The starting design was a 68-residue minibinder against a bacterial ChrR-like cupin domain-containing protein. It sat with its strands against a target strand, the adjoining loops and a helix. Every structure and outcome here was computed, so all statements about binding are predictions and none is a measurement.

Target sequence: MSIAAALPRPTFAVPAHGVPEALHRGQDDLPFVEFDHGVEMQVLQVDIPTGLWIVRMRMAPGTTLPTHKHTGEVYAFTIAGSWRYLEYPEVNVAGSYLYEPAGSVHTLHVPATNKEPTDVWFAIRGPNLNLDEDGNVSLVFDAAFVLSVYRSRCRKMGLAVPKVIGA

Starting binder: MKKSYIKIDDAIHQKVKQVGGKIIKYNIEVNDDGSFTVNVFTIDYNGKLLDKERYYPKTEEELEELLK

Structure prediction before any mutation:
């Protein structure tokens, strides 16, 4: 007897208790756009009131991102390639999970010797504060700003308005 | 002409000021007619939103005056 075939559908006393739909985006349902030289970004989800932004980044070998402070947590899952924070010895490879606590300061680096782009899924809470060489905040990247840049780059490429979850 | 903001692309710019232990972020969008929409966010160093305002400067001079 198949347990899965015998299970009834859940029944609810109210129409789904106001349960929101599960939302799905396949890899090709949202474009990757160039965000910086050698850096492509796909914005999957935002929740501006809570500061959430979820992105997938593809980074060419040799990429080093500006040093920045995370004001909230970051959750990262590496899909392909390798990368590390210059401040730590650990190298993220396919299957790696990285957690960053709020307040951390990091400099992301992709080894120039990589044979493929590095592909990472990031869930980020709160603004990232880019720091200049004097430690001053030069740029702020957060859910709202990243979304506006993403939309602008899609429009510039002649693409449809991207259906980012939460936008 | 010297500009006080950072150009992200043709339509999107940002300026950041650090004042009194706070960060003031100016998100600048260039409208199709060459005017601007500027959202001004004041946040603390933990990322908490403290204030939000919006302005619509019509010229580069008005924009630079707002950013002072």
């Amino acid at each position: 007897m198949s347990i899965a075939a015998a299970l009834p559908r859940p029944t609810f006393a109210v129409p789904a208790h106001g349960v929101p739909e599960a939302l799905h985006r396949g890899q090709d349902d949202l474009p990757f756009v160039e965000f910086d030289h050698g850096v492509e970004m796909q914005v999957l989800q935002v929740d501006i009131p809570t500061g959430l932004w979820i992105v997938r980044m593809r980074m060419a070998p040799g990429t080093t991102l500006p040093t920045h402070k995370h004001t909230g947590e970051v959750y990262a899952f590496t899909i392909a390639g390798s990368w590390r924070y210059l401040e730590y010895p650990e190298v993220n490879v396919a299957g790696s999970y990285l957690y960053e606590p709020a307040g951390s300061v990091h400099t992301l680096h992709v080894p120039a010797t990589n044979k493929e782009p590095t592909d990472v899924w990031f869930a980020i809470r709160g603004p990232n504060l880019n720091l200049d060489e004097d430690g001053n905040v030069s740029l702020v990247f957060d859910a709202a700003f990243v979304l506006s840049v993403y939309r602008s780059r899609c429009r510039k490429m002649g693409l449809a308005v991207p259906k980012v979850i939460g936008a | 002409m010297k500009k006080s903001y950072i150009k992200i692309d043709d339509a999107i710019h940002q300026k950041v000021k650090q004042v009194g232990g706070k960060i003031i972020k100016y998100n600048i969008e260039v409208n199709d007619d060459g005017s601007f929409t500027v959202n001004v966010f004041t946040i603390d160093y933990n990322g908490k939103l403290l204030d939000k305002e919006r302005y619509y400067p019509k010229t580069e001079e008005e924009l630079e005056e707002l950013l002072k």

On the binder's first strand, I6 and I8 rested on target L139. I8 also reached F145 and V149, while D9 paired with target S152 and R153. On the second strand, I12 lay against the target helix, and Q14, V16 and Q18 ran along target residues N136 to V140. On the third, K25 formed a salt bridge with target D142. Each round mutated the best binder so far, called the reference, which was initially this design.

Round 1 tried I12S+V16S+Y45M, and predicted affinity fell far below the reference. I12 had covered target F145, S148, V149 and S152, whereas serine only grazed S148. S16 gained a hydrogen bond to the backbone of target V140 but lost V137 and S138, and M45 kept its backbone bond to target K69. Shrinking two hydrophobic side chains probably cost more than the new bond returned.

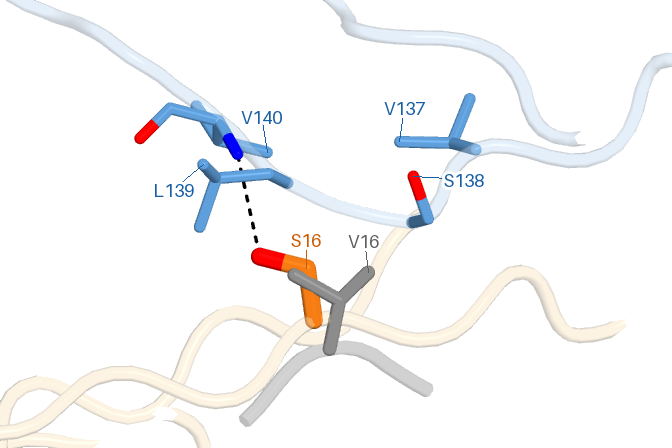
V16S beside target V137, S138, L139 and V140, with the old side chain gray, the new one orange and target residues blue. Here and below, any dashes link polar atoms that lie close in one sampled model; the text follows the consensus of the predictions, so the two can differ.

With I6Y+I12Y+N46L in round 2, the binder was expected to underperform the reference badly. Y6 still lay on target L139, and loop position 46 remained peripheral. Y12 kept target S148 and S152 but lost F145 and V149, suggesting that the large ring could not settle on the hydrophobic part of the helix.

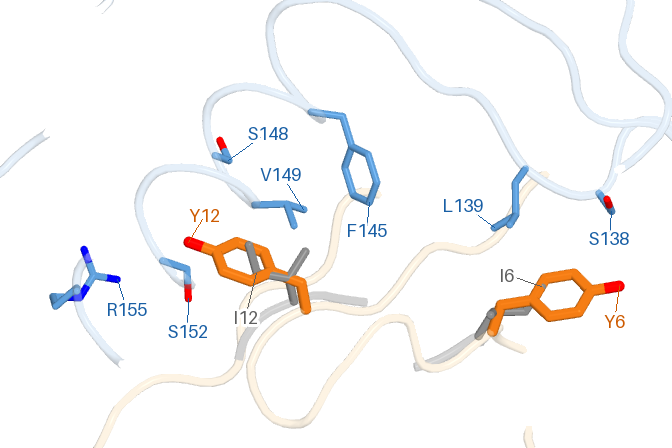
I12Y and I6Y with target L139, F145, S148, V149 and S152.

Making Q14N+Q18M+K25R in round 3 sent predicted binding down. Both glutamines had hydrogen-bonded to the target backbone, at V140 and V137, and both bonds disappeared. Asparagine was probably too short, retaining only target L139, and methionine has no amide to offer. R25 preserved the salt bridge with target D142.

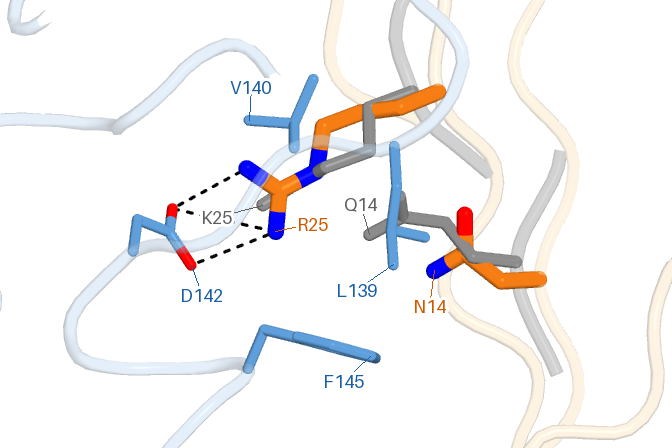
Q14N and K25R with target L139, V140, D142 and F145.

For the D9N+N27D variant in round 4, predicted affinity rose, and it became the reference. N9 kept the hydrogen bond to target S152 but gave up the salt bridge with R153, and binder I8 lost its backbone bond to that arginine. D27 still lay on target F145, now close to the like charge of D142. These contacts did not explain the gain.

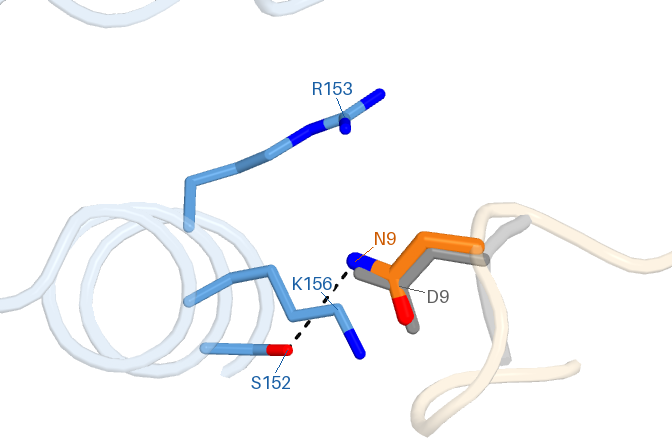
D9N with target S152, R153 and K156.

Carrying I12V+D27F+G47L in round 5, the binder was predicted to trail the new reference by a wide margin. No reliable bound structure emerged. Valine may have covered less of the target helix, or the added bulk may have crowded position 27, beside target F145, and loop position 47, near target T71 and P127.

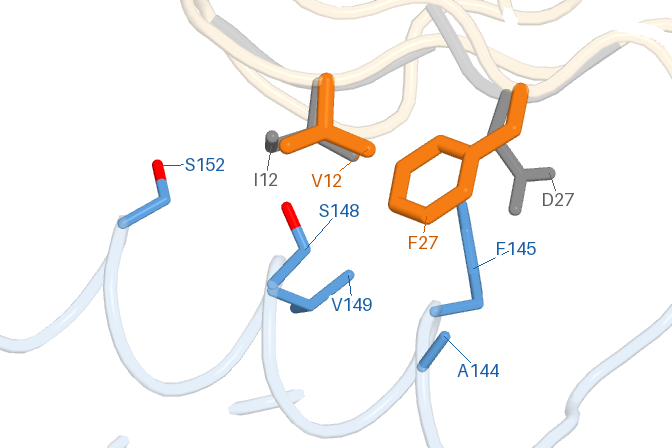
I12V and D27F with target A144, F145, S148, V149 and S152.

Round 6 introduced I8A+Q14L+D27Q, and computed binding dropped steeply. The binder again could not be placed with confidence. All three original residues had touched target F145. Alanine would be expected to shrink the hydrophobic contact, and leucine could not reproduce the side-chain hydrogen bond of Q14.

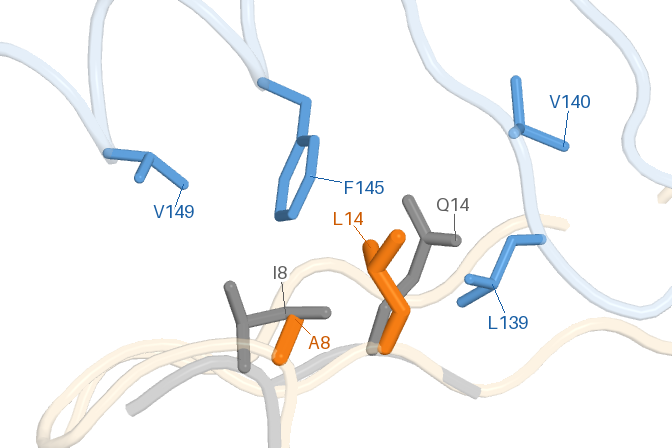
Q14L and I8A with target L139, V140, F145 and V149.

For Q18M+I43N+N46L in round 7, predicted affinity fell sharply. M18 still touched target V137 but lost the bond to its backbone and the contact with N136. On the fourth strand, N43 only brushed target P127, where isoleucine had packed, and L46 stayed at the margin. Both rounds containing Q18M lost the same hydrogen bond, hinting that it mattered.

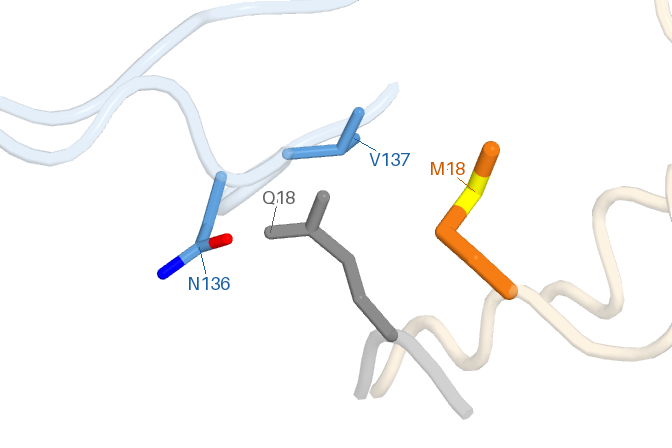
Q18M with target N136 and V137.

With Q14A+V16Y in round 8, the binder was expected to fall far short of the reference. Its placement was too uncertain to read contacts from. Alanine removed the amide that had reached the backbone of target V140, and tyrosine may have been too large for the space valine filled along target V137 to L139.

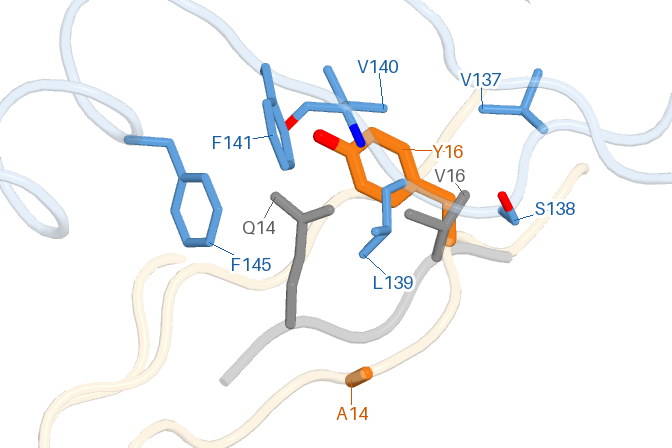
V16Y and Q14A, laid onto the reference's pose, with target V137 to F141 and F145.

Making I8L+Y45Q in round 9 lowered predicted binding greatly. L8 kept target L139 and F145 and regained the backbone bond to R153, but no longer reached V149. Q45 lost the backbone bond to target K69. Either the altered branching at position 8 or the loosened loop could have been responsible.

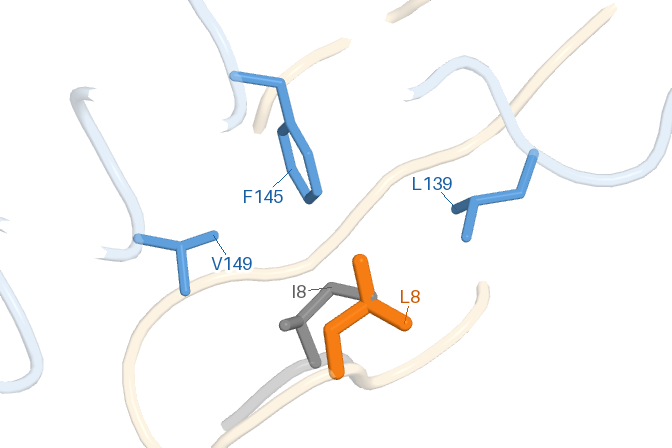
I8L with target L139, F145 and V149.

For the D10N+I12L variant in round 10, modelled affinity declined steeply. Loop position 10 only skimmed target K156 before and after. L12 retained target F145, S148 and V149 but lost S152. That small change hardly accounted for so large a drop, although isoleucine's stronger preference for strands or the lost negative charge may have contributed.

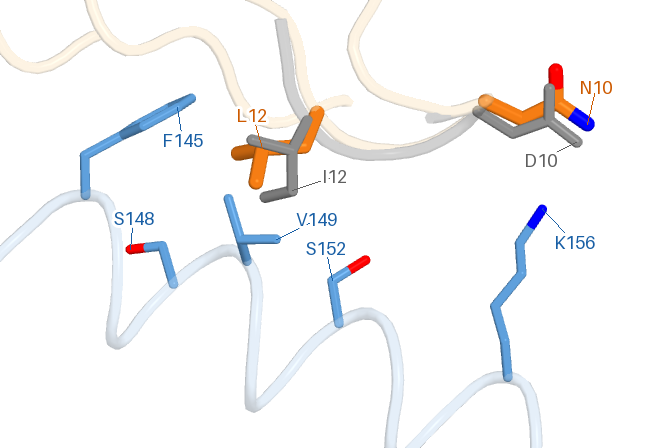
I12L and D10N with target F145, S148, V149, S152 and K156.

With A11E+K25T+F41Y in round 11, the binder was predicted to outbind the reference, and it took over that role. A11 had scarcely reached target S152. Glutamate hydrogen-bonded to it, formed a salt bridge with R155 and lay against K156, a plausible match for this basic end of the helix. T25 stayed on target V140 without the bridge to D142, and Y41 lightly touched target A144. E11 was the likeliest contributor, but it was not tested alone.

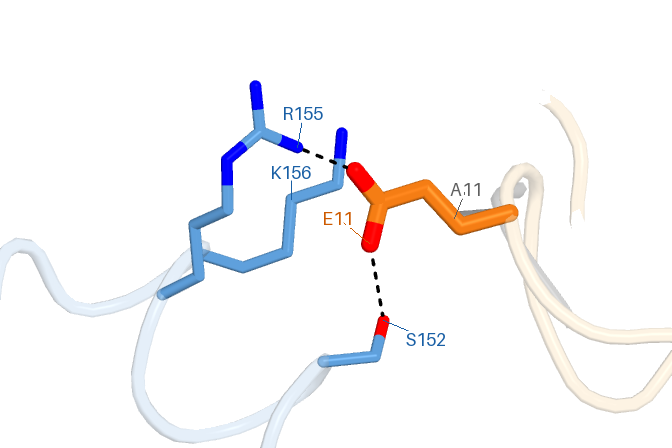
A11E with target S152, R155 and K156.

Introducing I43R+R54E in round 12 left predicted binding about where it was, so the reference was kept. R43 remained on target P127 and added a salt bridge with D142, while binder I12 lost target V149. Position 54, on the fifth strand, had no lasting target contact in either form.

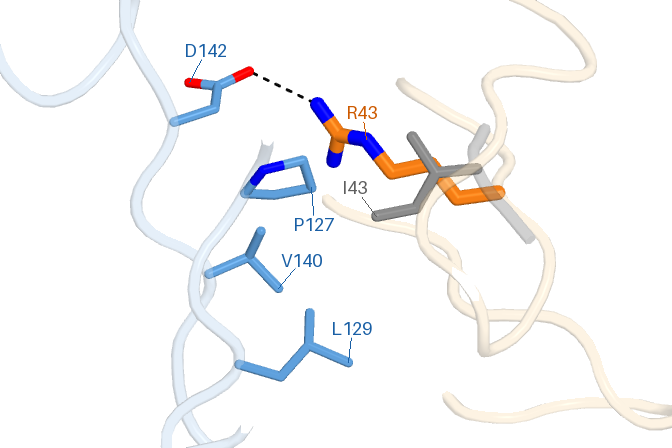
I43R with target P127, L129, V140 and D142.

For I6R+T59D in round 13, predicted affinity fell heavily, and no dependable complex was obtained. Loop residue T59 had made no stable contact, whereas I6 had rested on target L139. A charge on that hydrophobic surface was the more obvious suspect.

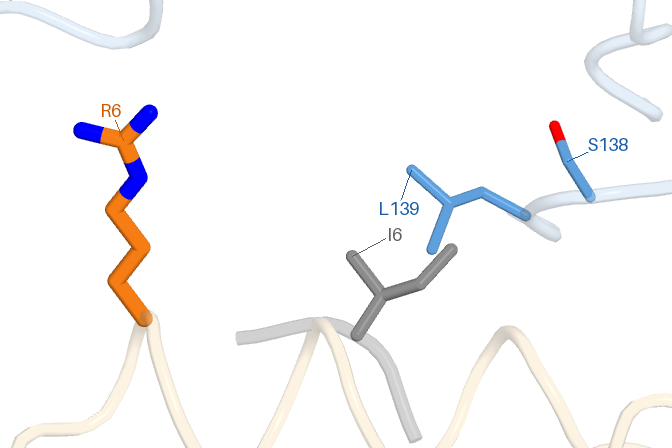
I6R, laid onto the reference's pose, with target S138 and L139.

Carrying I6V+D10H+T25R in round 14, the binder was expected to underperform the reference. V6 still met target L139, and R25 restored a salt bridge with D142. However, D10 had been paired with target K156 in this reference, and histidine lost that contact. Binder I12 also lost target S148, and I43 lost P127. The restored bridge apparently did not compensate.

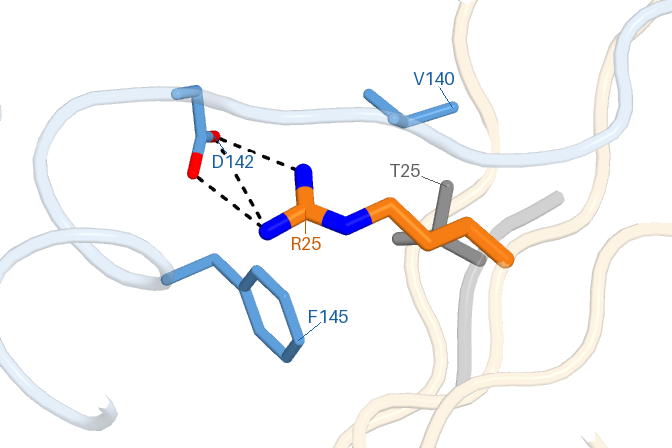
T25R with target V140, D142 and F145.

Making E11K+Q18Y+I23A in round 15 sent computed binding far down. None of the three new residues held a consistent contact. Lysine put a positive charge where glutamate had met target R155 and K156, probably causing repulsion. Y18 lost target N136 and V137, A23 lost L129, and binder N9 no longer bonded to S152.

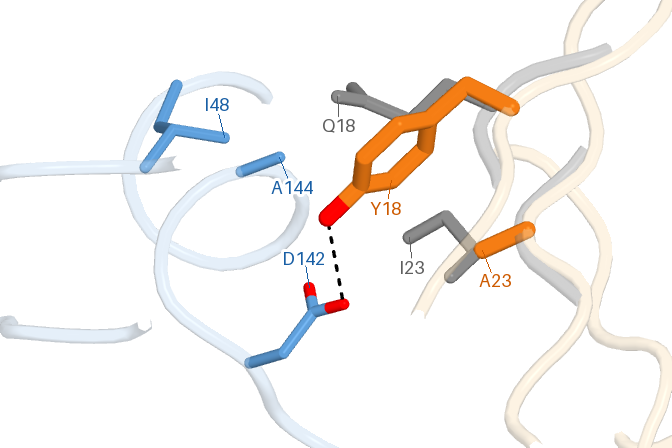
Q18Y and I23A, with the old binder laid onto the new pose, and target I48, D142 and A144.

For the G21D+I43R variant in round 16, predicted affinity stayed roughly level, and the reference stood. Loop position 21 remained without a regular target partner. R43 again paired with target D142, but this time left P127, and binder T25 lost target V140. The salt bridge may simply have offset the lost packing.

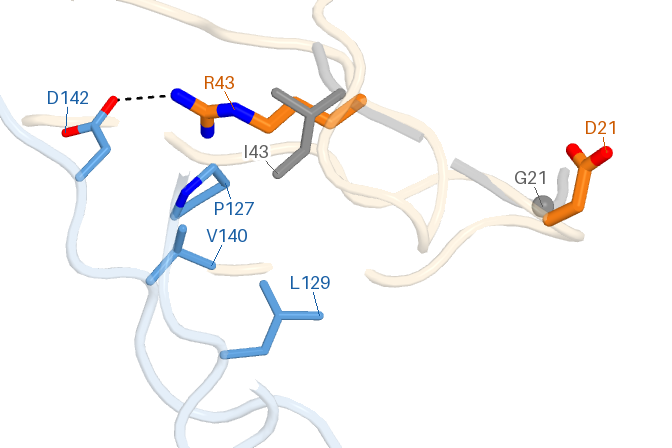
I43R and G21D with target P127, L129, V140 and D142.

With D10L+I12F+I43L in round 17, the binder was predicted to bind much more weakly than the reference, and it shifted on the target. F12 kept target F145 and V149 but traded S148 and S152 for F35, D36, L139 and F141. Binder I6 and I8 came off target L139, and E11 approached the like charge of target D36. L10 lost the bridge to target K156, and L43 only grazed P127 and V140. The ring's new packing seemed to come at the expense of the original fit.

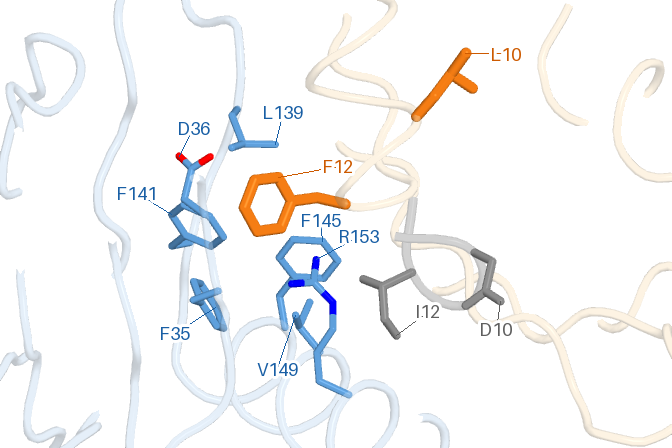
I12F and D10L, with the old binder laid onto the new pose, and target F35, D36, L139, F141, F145, V149 and R153.

The best design overall came from round 11 and carried D9N+A11E+K25T+N27D+F41Y. It had a confidently modelled interface and was predicted to bind better than the start.

Final binder: MKKSYIKINDEIHQKVKQVGGKIITYDIEVNDDGSFTVNVYTIDYNGKLLDKERYYPKTEEELEELLK

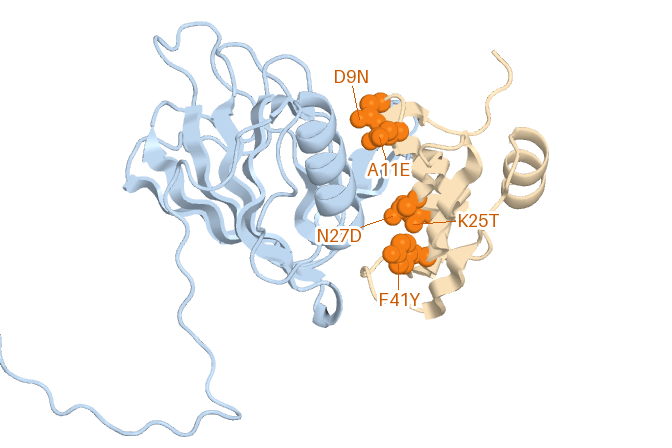
The final complex, with the target pale blue, the binder pale orange and side chains that differ from the start as orange spheres.

Because mutations were always combined, the preferences at individual positions remained inferences. The predictions favored isoleucine at binder positions 6, 8 and 12, covering target L139, F145 and V149. Every variant that replaced I12 fared much worse, whether the substitute was smaller, aromatic or leucine. Along the target's N136 to V140 stretch, they favored a compact valine at binder position 16, between glutamines at 14 and 18 that could bond to the target backbone. The best design also kept I23 on target L129 and Y45 beside target K69.

At the basic end of the target helix, the predictions favored acidic binder residues at 10 and 11 facing K156 and R155, with a neutral asparagine at 9 bonded to S152. Salt bridges to target D142 from binder position 25 or 43 brought no evident advantage. The changes to avoid were shrinking, enlarging or charging the central hydrophobic residues, removing the glutamine hydrogen bonds, and placing positive charge opposite target R155 and K156.